Q: The target is RNA polymerase sigma-70 region 4 domain-containing protein, with this sequence: MMKELSRTQWENLIDEWILNQRDRALLKRRLLDGIIFEDLAEEFNLSVRQTKRIVAQCTEKLIRHL

The starting antibody, with heavy (HC) and light (LC) chains each numbered sequentially, is: VH: QVQLQESGPGLVKPSETLSLTCTVSGGSISDREYAWGWIRQPPGKGLEWIGSILSSGTTHYNPSLKSRVTISVDTSKNQFSLKMNSMTAADTAVYYCARAEEKVVVYGGIFDRVYFEYWGQGTLVTVSS VL: QSALTQPPSVSGAPGQRVAISCTGSSAHIGPGNAVHWYQQLPRTAPKLLIYGNNRRPSGVPDRFSGSQSGTSASLVITGLQPEDEADYFCQSNERNTFFLVFGTGTKVTVL

Here is the predicted structure of the unmutated complex.
């Protein structure tokens, strides 16, 4: 069964398991606010490729704790 | 229990700006669980999503309308609003406000749980000289 | 051209089964990209009928059901009633975005 979480539940999970402050903020913008990778990369001064990598790694980590 | 009511002018002249407000009762616009949207329907035609504003204040707009649409919130009045510039006859429609839950699915479709459970009754906006 | 295509109309006699398709691309329908359905009775606002492909909100009769397979979704009405005569819209999002798309709409006529 797929797990459906509220914004607050996701924020708590991100804060608990993603310790790097930049990665935490980046992940919240991507997952909770739906910012596209190109804009996200610009906002955080990263390449699009690096932005995608961070989101993938952080998302995988969150899923392991569900 | 939550109720949404659209308000604003029913008639707008070509090239002018539409300004609509949705008043929320029986719930709070600042509730972090909800997002708020505007949808329109030309008479006798289908539904078109205009845009949404998330509890964070982040806005998302239909790409075909993005250049002329602004959605905002007034928490002191428990309202959210639509402004749409440069109106034409093609913009004549019933305009609805609606509420969606901000739920995110843990699996690959992180944004696919956006659906509107509560709708206002709609307000007709006619664009005519 | 719409990202979600529905037949313009379907019809059935009272008591019969009708099905409404909603067809898109993998950008709009597929695993992890759910389809929702709305019923719009004449001169009324749309009402959420099915969400998350196959879930019914409280108050929606069990004769309404939804499913998704491949890049298509289906709304099925069994035991068709005169009050089911309405317009029906599917809705999803462009995959991995918050950009919402409604289907072209289907008028159900009860004969």
């Amino acid at each position: 069964m797929m797990k459906e979480l509220s914004r607050t539940q996701w924020e708590n999970l991100i804060d608990e398991w993603i310790l790097n402050q930049r990665d935490r903020a980046l992940l919240k913008r991507r997952l909770l606010d739906g910012i596209i990778f190109e804009d996200l990369a610009e906002e955080f001064n990263l390449s699009v490729r690096q932005t995608k990598r961070i989101v993938a790694q952080c998302t995988e980590k969150l899923i392991r704790h569900l | 229990q939550v109720q949404l009511q659209e308000s604003g002018p029913g008639l707008v002249k070509p090239s002018e700006t539409l300004s609509l407000t949705c008043t929320v009762s029986g719930g709070s616009i600042s509730d972090r669980e909800y997002a708020w949207g505007w949808i329109r329907q030309p008479p006798g035609k289908g539904l078109e999503w205009i845009g949404s504003i998330l509890s964070s204040g982040t806005t998302h707009y239909n790409p075909s309308l993005k250049s002329r649409v602004t959605i905002s919130v007034d928490t002191s009045k428990n309202q959210f609003s639509l402004k749409m510039n440069s109106m034409t006859a093609a913009d004549t429609a019933v305009y609805y406000c609606a509420r969606a839950e901000e739920k995110v699915v843990v699996y690959g479709g992180i944004f696919d749980r956006v659906y509107f459970e509560y709708w206002g009754q709609g307000t007709l906006v006619t664009v005519s000289s | 051209q719409s990202a979600l295509t529905q037949p313009p109309s379907v019809s059935g006699a009272p008591g019969q089964r009708v099905a409404i398709s909603c067809t898109g691309s993998s950008a709009h329908i597929g695993p992890g990209n759910a389809v929702h359905w709305y019923q719009q009775l004449p001169r009324t606002a749309p009402k959420l009928l099915i969400y998350g492909n196959n879930r019914r909100p409280s108050g929606v009769p069990d004769r309404f059901s939804g499913s998704q397979s491949g890049t298509s979704a289906s709304l099925v009405i069994t035991g068709l009633q005169p009050e089911d005569e309405a317009d029906y819209f599917c809705q999803s999002n462009e995959r991995n975005t918050f950009f919402l798309v409604f289907g072209t709409g289907t008028k159900v006529t009860v004969l």

A: None of these binders has been made or tested, so every structure and outcome is a prediction.

Q: Is predicted binding tighter or looser after HC S56->N, E102->F and V114->L?

A: Tighter, and all three swaps enter the working design. HC F102 gives up glutamate's salt bridge and backbone hydrogen bond with target R7, lying instead against R7 and L32. HC N56 keeps serine's hydrogen bond to target D33, while HC 114 has no lasting contact either way. HC I110 also reaches target W10 and T59. Added nonpolar contact may explain the gain, but no single swap can be credited.

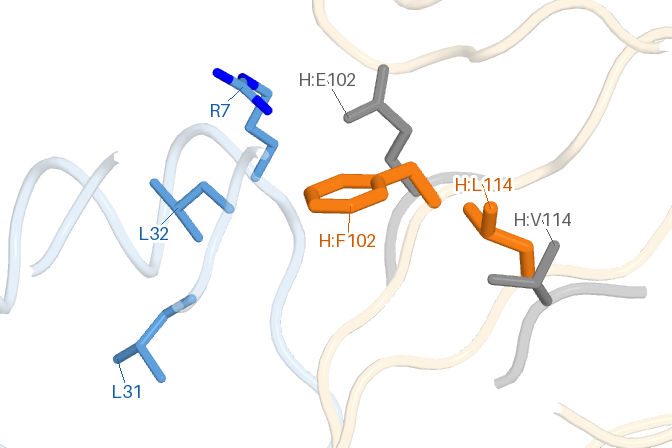
HC E102->F and V114->L beside target R7, L31 and L32, with old side chains gray, new ones orange and target residues blue. Throughout, dashed lines are the polar contacts of just the one model drawn; the discussion ignores those that don't recur across predictions.

Q: Will HC N56->D, F102->D and D112->L let the modelled binder engage the target more strongly?

A: No, far less strongly, and no reliable bound structure emerges. The replaced residues met target D33, R7, L32 and L31. Putting an acid beside D33 and removing the aromatic ring are both plausible causes.

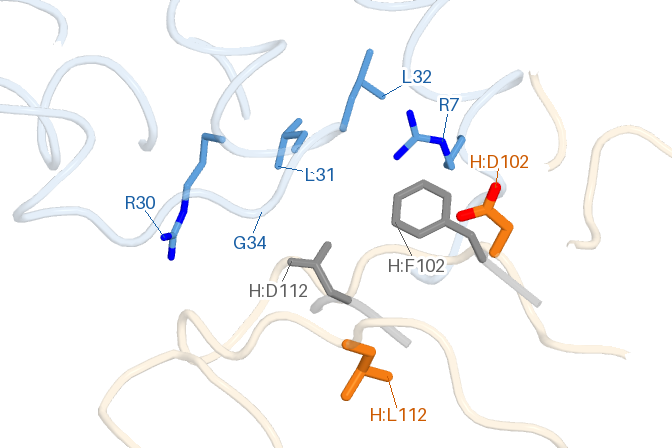
HC F102->D and D112->L with target R7, R30, L31, L32 and G34.

Q: Are HC Y107->E, HC D112->E and LC F98->Y expected to increase affinity?

A: No real change is expected, so they are not kept. HC E107 still rests against target M2, while HC E112 only grazes R30 and L31. LC Y98 holds target D33 and G34 but loses L32.

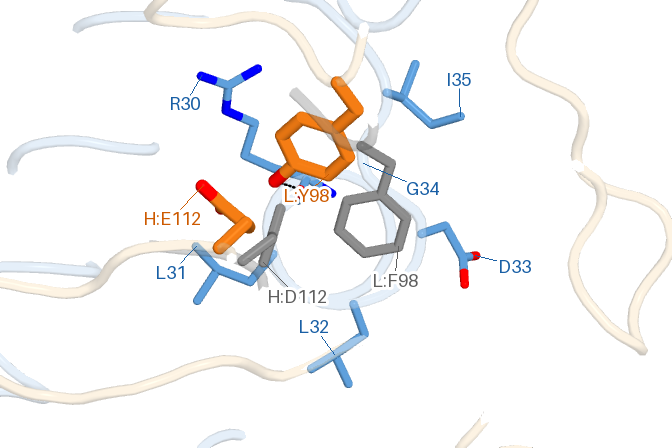
LC F98->Y and HC D112->E with target R30 through I35.

Q: How does HC V105->I affect the computed thermodynamic favourability of binding?

A: It is essentially unaffected, and valine stays. In CDR-H3, isoleucine keeps the contact with target M2 and adds E4, but its extra carbon seems to buy little.

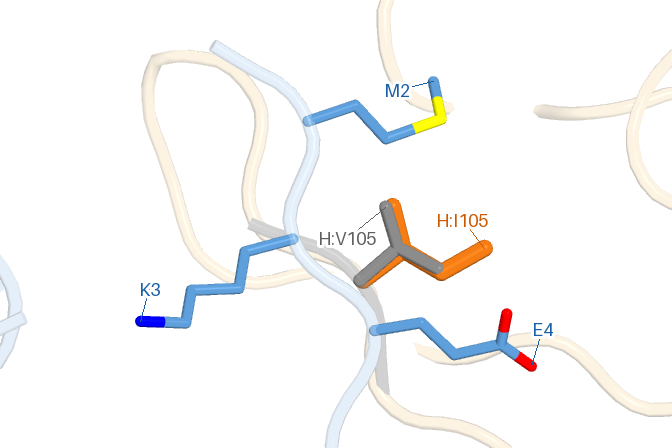
HC V105->I with target M2, K3 and E4.

Q: Where do the predictions rank HC R32->E, L54->H and T58->Y against the working design?

A: Far below it. HC E32 forms a salt bridge with target R7, but faces a like charge at E11, arginine's former partner. HC H54 only brushes target D33, where leucine sat snugly. HC Y58 trades a hydrogen bond to target R29 for bonds to D39 and the I36 backbone, and HC N56 loses its bond to D33. The new contacts apparently cannot repay these losses.

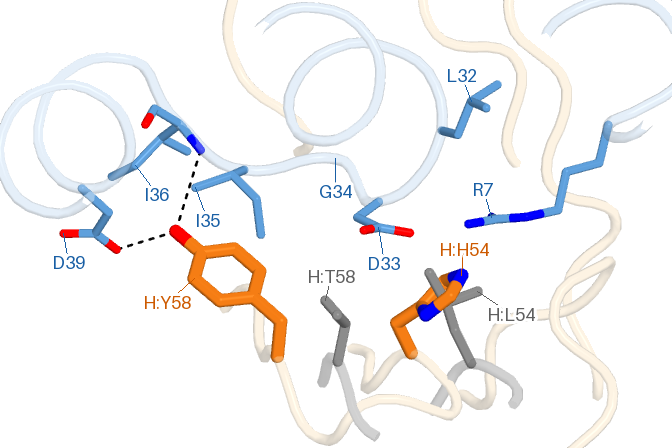
HC T58->Y and L54->H with target R7, L32 through I36, and D39.

Q: Is modelled binding tighter or looser with HC T58->V, HC Y115->R and LC R55->Y?

A: Neither, really, and the working design stands. Without a hydroxyl, HC V58 drops the bond to target R29 and leans on D33. The salt bridge from LC R55 to target E4 disappears as HC R115 makes one, so these changes may offset each other.

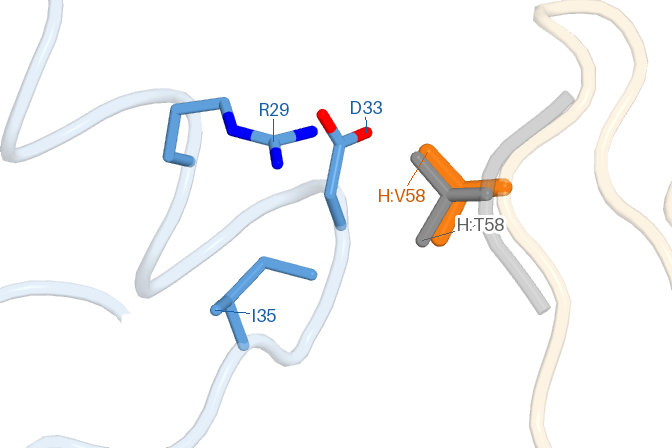
HC T58->V with target R29, D33 and I35.

Q: Is LC F98->W predicted to make the binder engage more strongly?

A: Yes, and it joins the working design. This CDR-L3 position covers target L32, D33 and G34 with either ring. The larger indole probably covers that loop more fully, and neighbouring LC T97 now meets target I36.

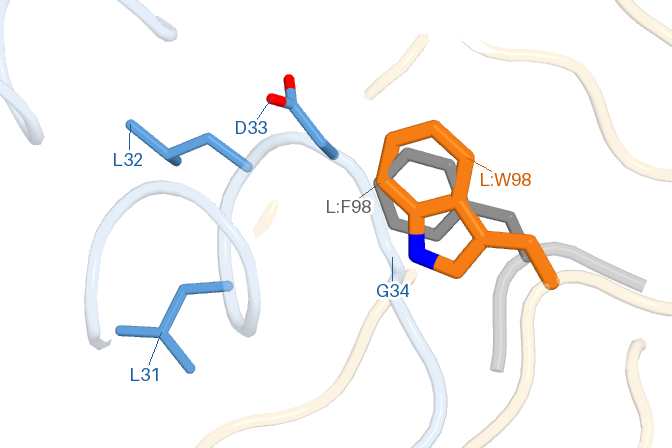
LC F98->W with target L31, L32, D33 and G34.

Q: Should we expect higher affinity from HC E33->Y, HC I110->Q and LC W98->Q?

A: No; a large decrease is expected, with no dependable model of the complex. HC E33 had hydrogen-bonded to target R7 and T8, HC I110 lay against W10, L31, T59 and I63, and LC W98 covered L32 through G34. Polar glutamines probably replace those greasy side chains poorly, though the three effects cannot be separated.

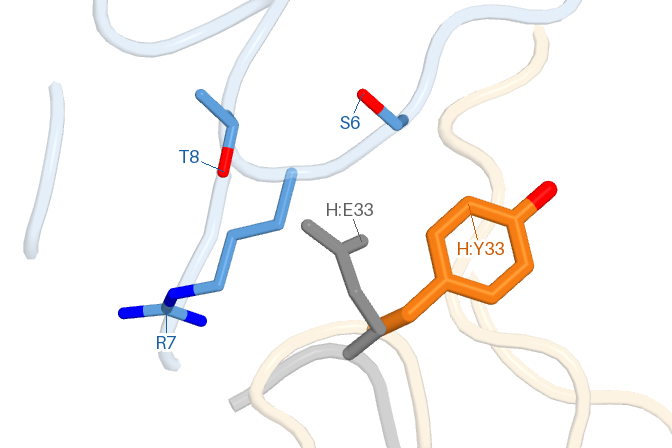
HC E33->Y with target S6, R7 and T8.

Q: What does HC N56->D alone do to the predicted favourability of binding?

A: It goes down sharply. In CDR-H2, asparagine donates a hydrogen bond to target D33. Aspartate has nearly the same shape, but lacks that donor and sets one negative charge beside another. The same repulsion may have contributed when this swap appeared in the second step.

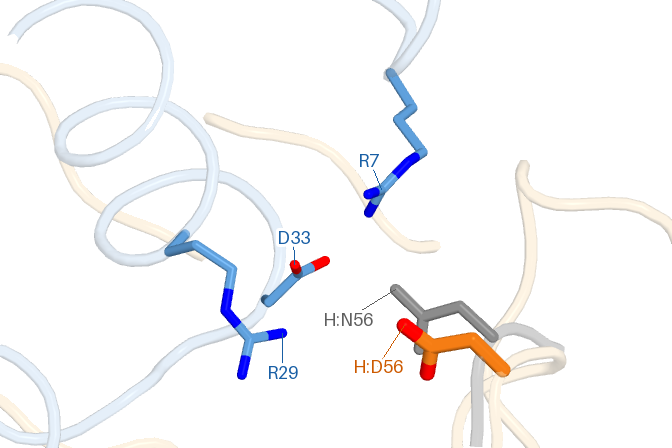
HC N56->D with target R7, R29 and D33.

Q: How does a variant with HC E33->D, HC I110->P and LC W98->F rank in predicted binding?

A: Below the working design. The shorter HC D33 still bonds to target T8 but no longer reaches R7. HC P110 keeps target L31 while losing W10, T59 and I63. LC F98 touches the same loop as before but undoes an earlier gain. Each could contribute.

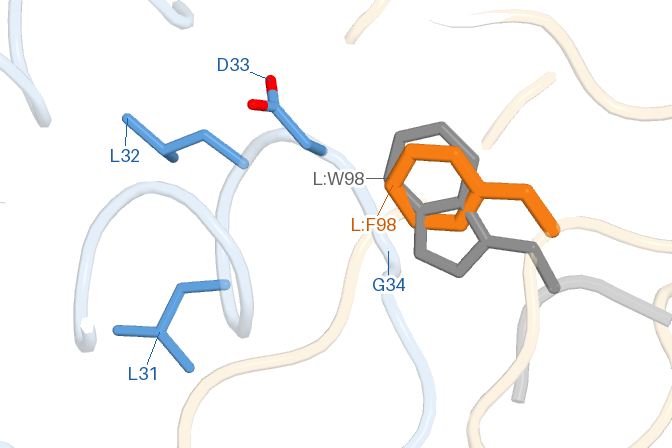
LC W98->F with target L31, L32, D33 and G34.

Q: Do HC F111->Y, LC E94->L and LC F99->Y tighten or loosen computed binding?

A: They tighten it, and all three are carried forward. Their own contacts do not explain why: HC 111 and LC 94 have no persistent partner before or after, and LC 99 merely skims target I36. The effect may be indirect, since HC Y107 gains target M1, HC R113 forms a salt bridge with E4, and LC N96 adds a hydrogen bond to R30.

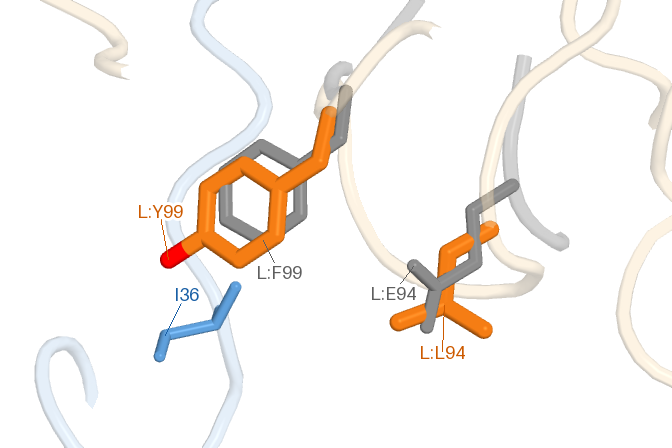
LC F99->Y and E94->L with target I36.

Q: Will HC L54->Y give stronger engagement in the model?

A: No, much weaker. Leucine nestles against target D33, whereas tyrosine finds no stable contact. HC R113 also loses its bridge to target E4. A rigid ring may simply fit this CDR-H2 site badly, consistent with the earlier histidine.

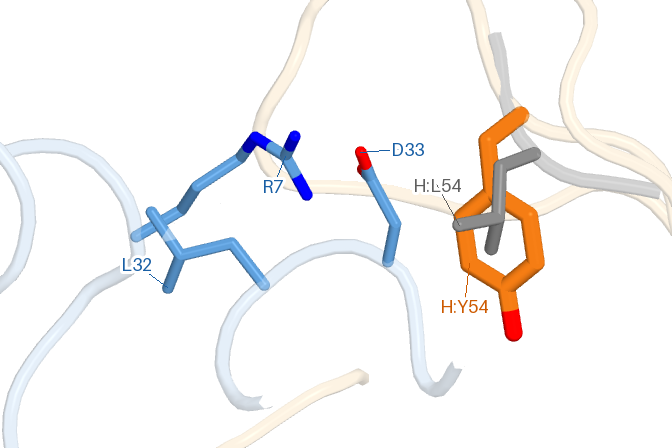
HC L54->Y with target R7, L32 and D33.

Q: Is affinity expected to rise with HC V106->T, LC R55->K and LC T97->A?

A: No; a steep fall is expected. HC T106 keeps the backbone pairing with target K3 and adds another hydrogen bond there, but brings a hydroxyl into the nonpolar surroundings of W10 and I63, which may be costly. LC A97 loses target I36, and LC N96 loses its bonds to R30. A new salt bridge from LC K55 to target E4 does not rescue the combination.

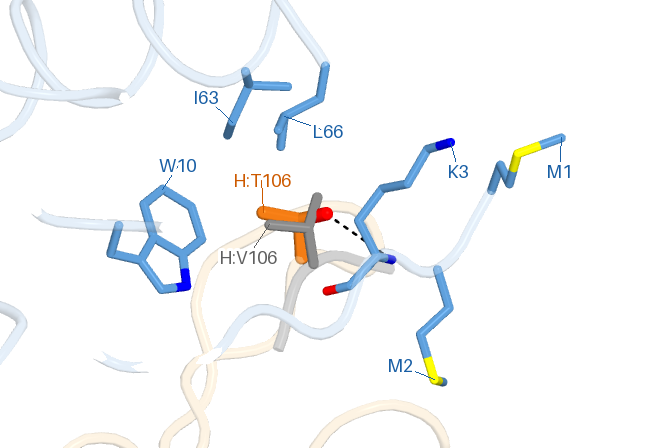
HC V106->T with target M1, M2, K3, W10, I63 and L66.

Q: How does the modelled favourability of binding respond to HC L54->F, V106->I and G109->A?

A: It drops steeply. HC F54 leaves target D33 and only grazes R7. HC I106 keeps target K3 and W10 but shifts from L66 to I63, while HC A109 loses glycine's faint contact with I63. The ring at HC 54 is a likely suspect, given tyrosine's result, but is not isolated here.

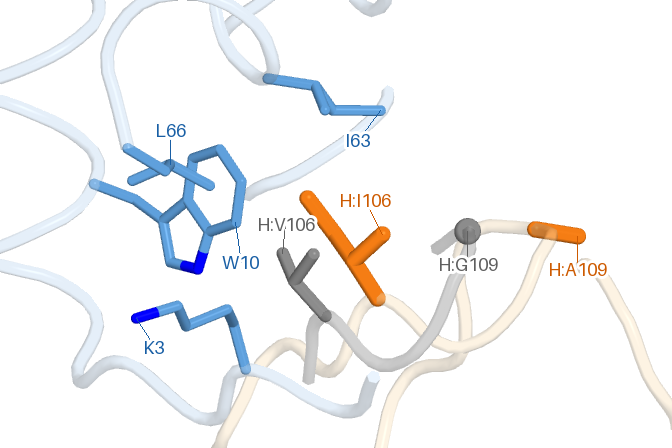
HC V106->I and G109->A with target K3, W10, I63 and L66.

Q: Where is a design with HC Y107->L, HC G109->R and LC Y99->V predicted to rank?

A: Below the working design. HC L107 keeps target M2 but loses M1, and HC R109 hardly meets I63, much like glycine. LC V99 loses its slight touch on target I36, and LC N96 drops a bond to R30. Several small losses may add up.

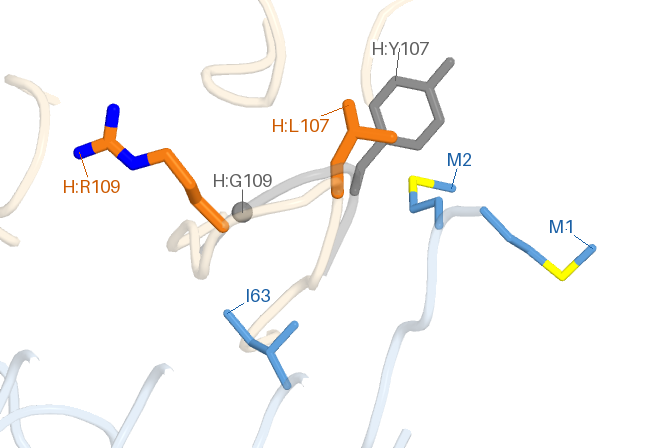
HC Y107->L and G109->R with target M1, M2 and I63.

Q: Which design comes out best overall?

A: The one carrying HC S56->N, E102->F, F111->Y and V114->L with LC E94->L, F98->W and F99->Y. It is predicted to bind far better than the starting antibody, with a confidently modelled interface.

Its sequence is: VH: QVQLQESGPGLVKPSETLSLTCTVSGGSISDREYAWGWIRQPPGKGLEWIGSILSNGTTHYNPSLKSRVTISVDTSKNQFSLKMNSMTAADTAVYYCARAEFKVVVYGGIYDRLYFEYWGQGTLVTVSS VL: QSALTQPPSVSGAPGQRVAISCTGSSAHIGPGNAVHWYQQLPRTAPKLLIYGNNRRPSGVPDRFSGSQSGTSASLVITGLQPEDEADYFCQSNLRNTWYLVFGTGTKVTVL

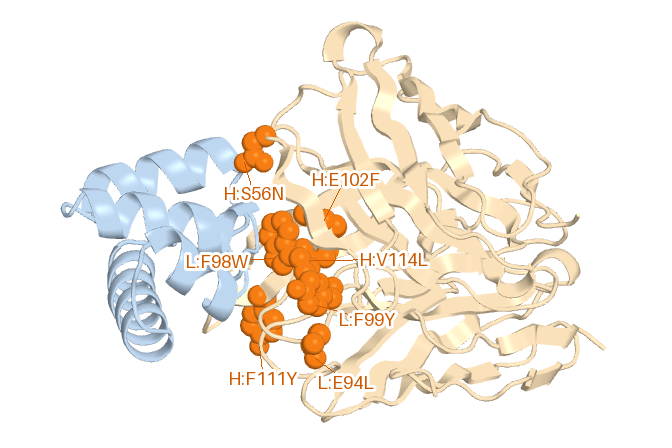
The final complex, with the target pale blue, the binder pale orange and side chains that differ from the start as orange spheres.

Q: What does this target want from a binder?

A: The predictions favour a close fit around the target's L32 to G34 loop: leucine at HC 54, a neutral hydrogen-bond donor at HC 56 and tryptophan at LC 98, with HC H60 bonding to the D33 backbone. Single swaps support those first three choices most directly.

With less certainty, they favour nonpolar HC V104, V106 and I110 against the surface formed by target W10, T59, I63 and L66, with HC V105 and Y107 along the target's N-terminus. Around these, HC R32 pairs with target E11, HC E33 with R7 and T8, HC R113 with E4, and LC N96 with R30.

They argue against an acid at HC 56, a ring at HC 54 and, more tentatively, polar replacements at HC 106 or 110. An extra salt bridge or hydrogen bond does not by itself ensure better predicted binding.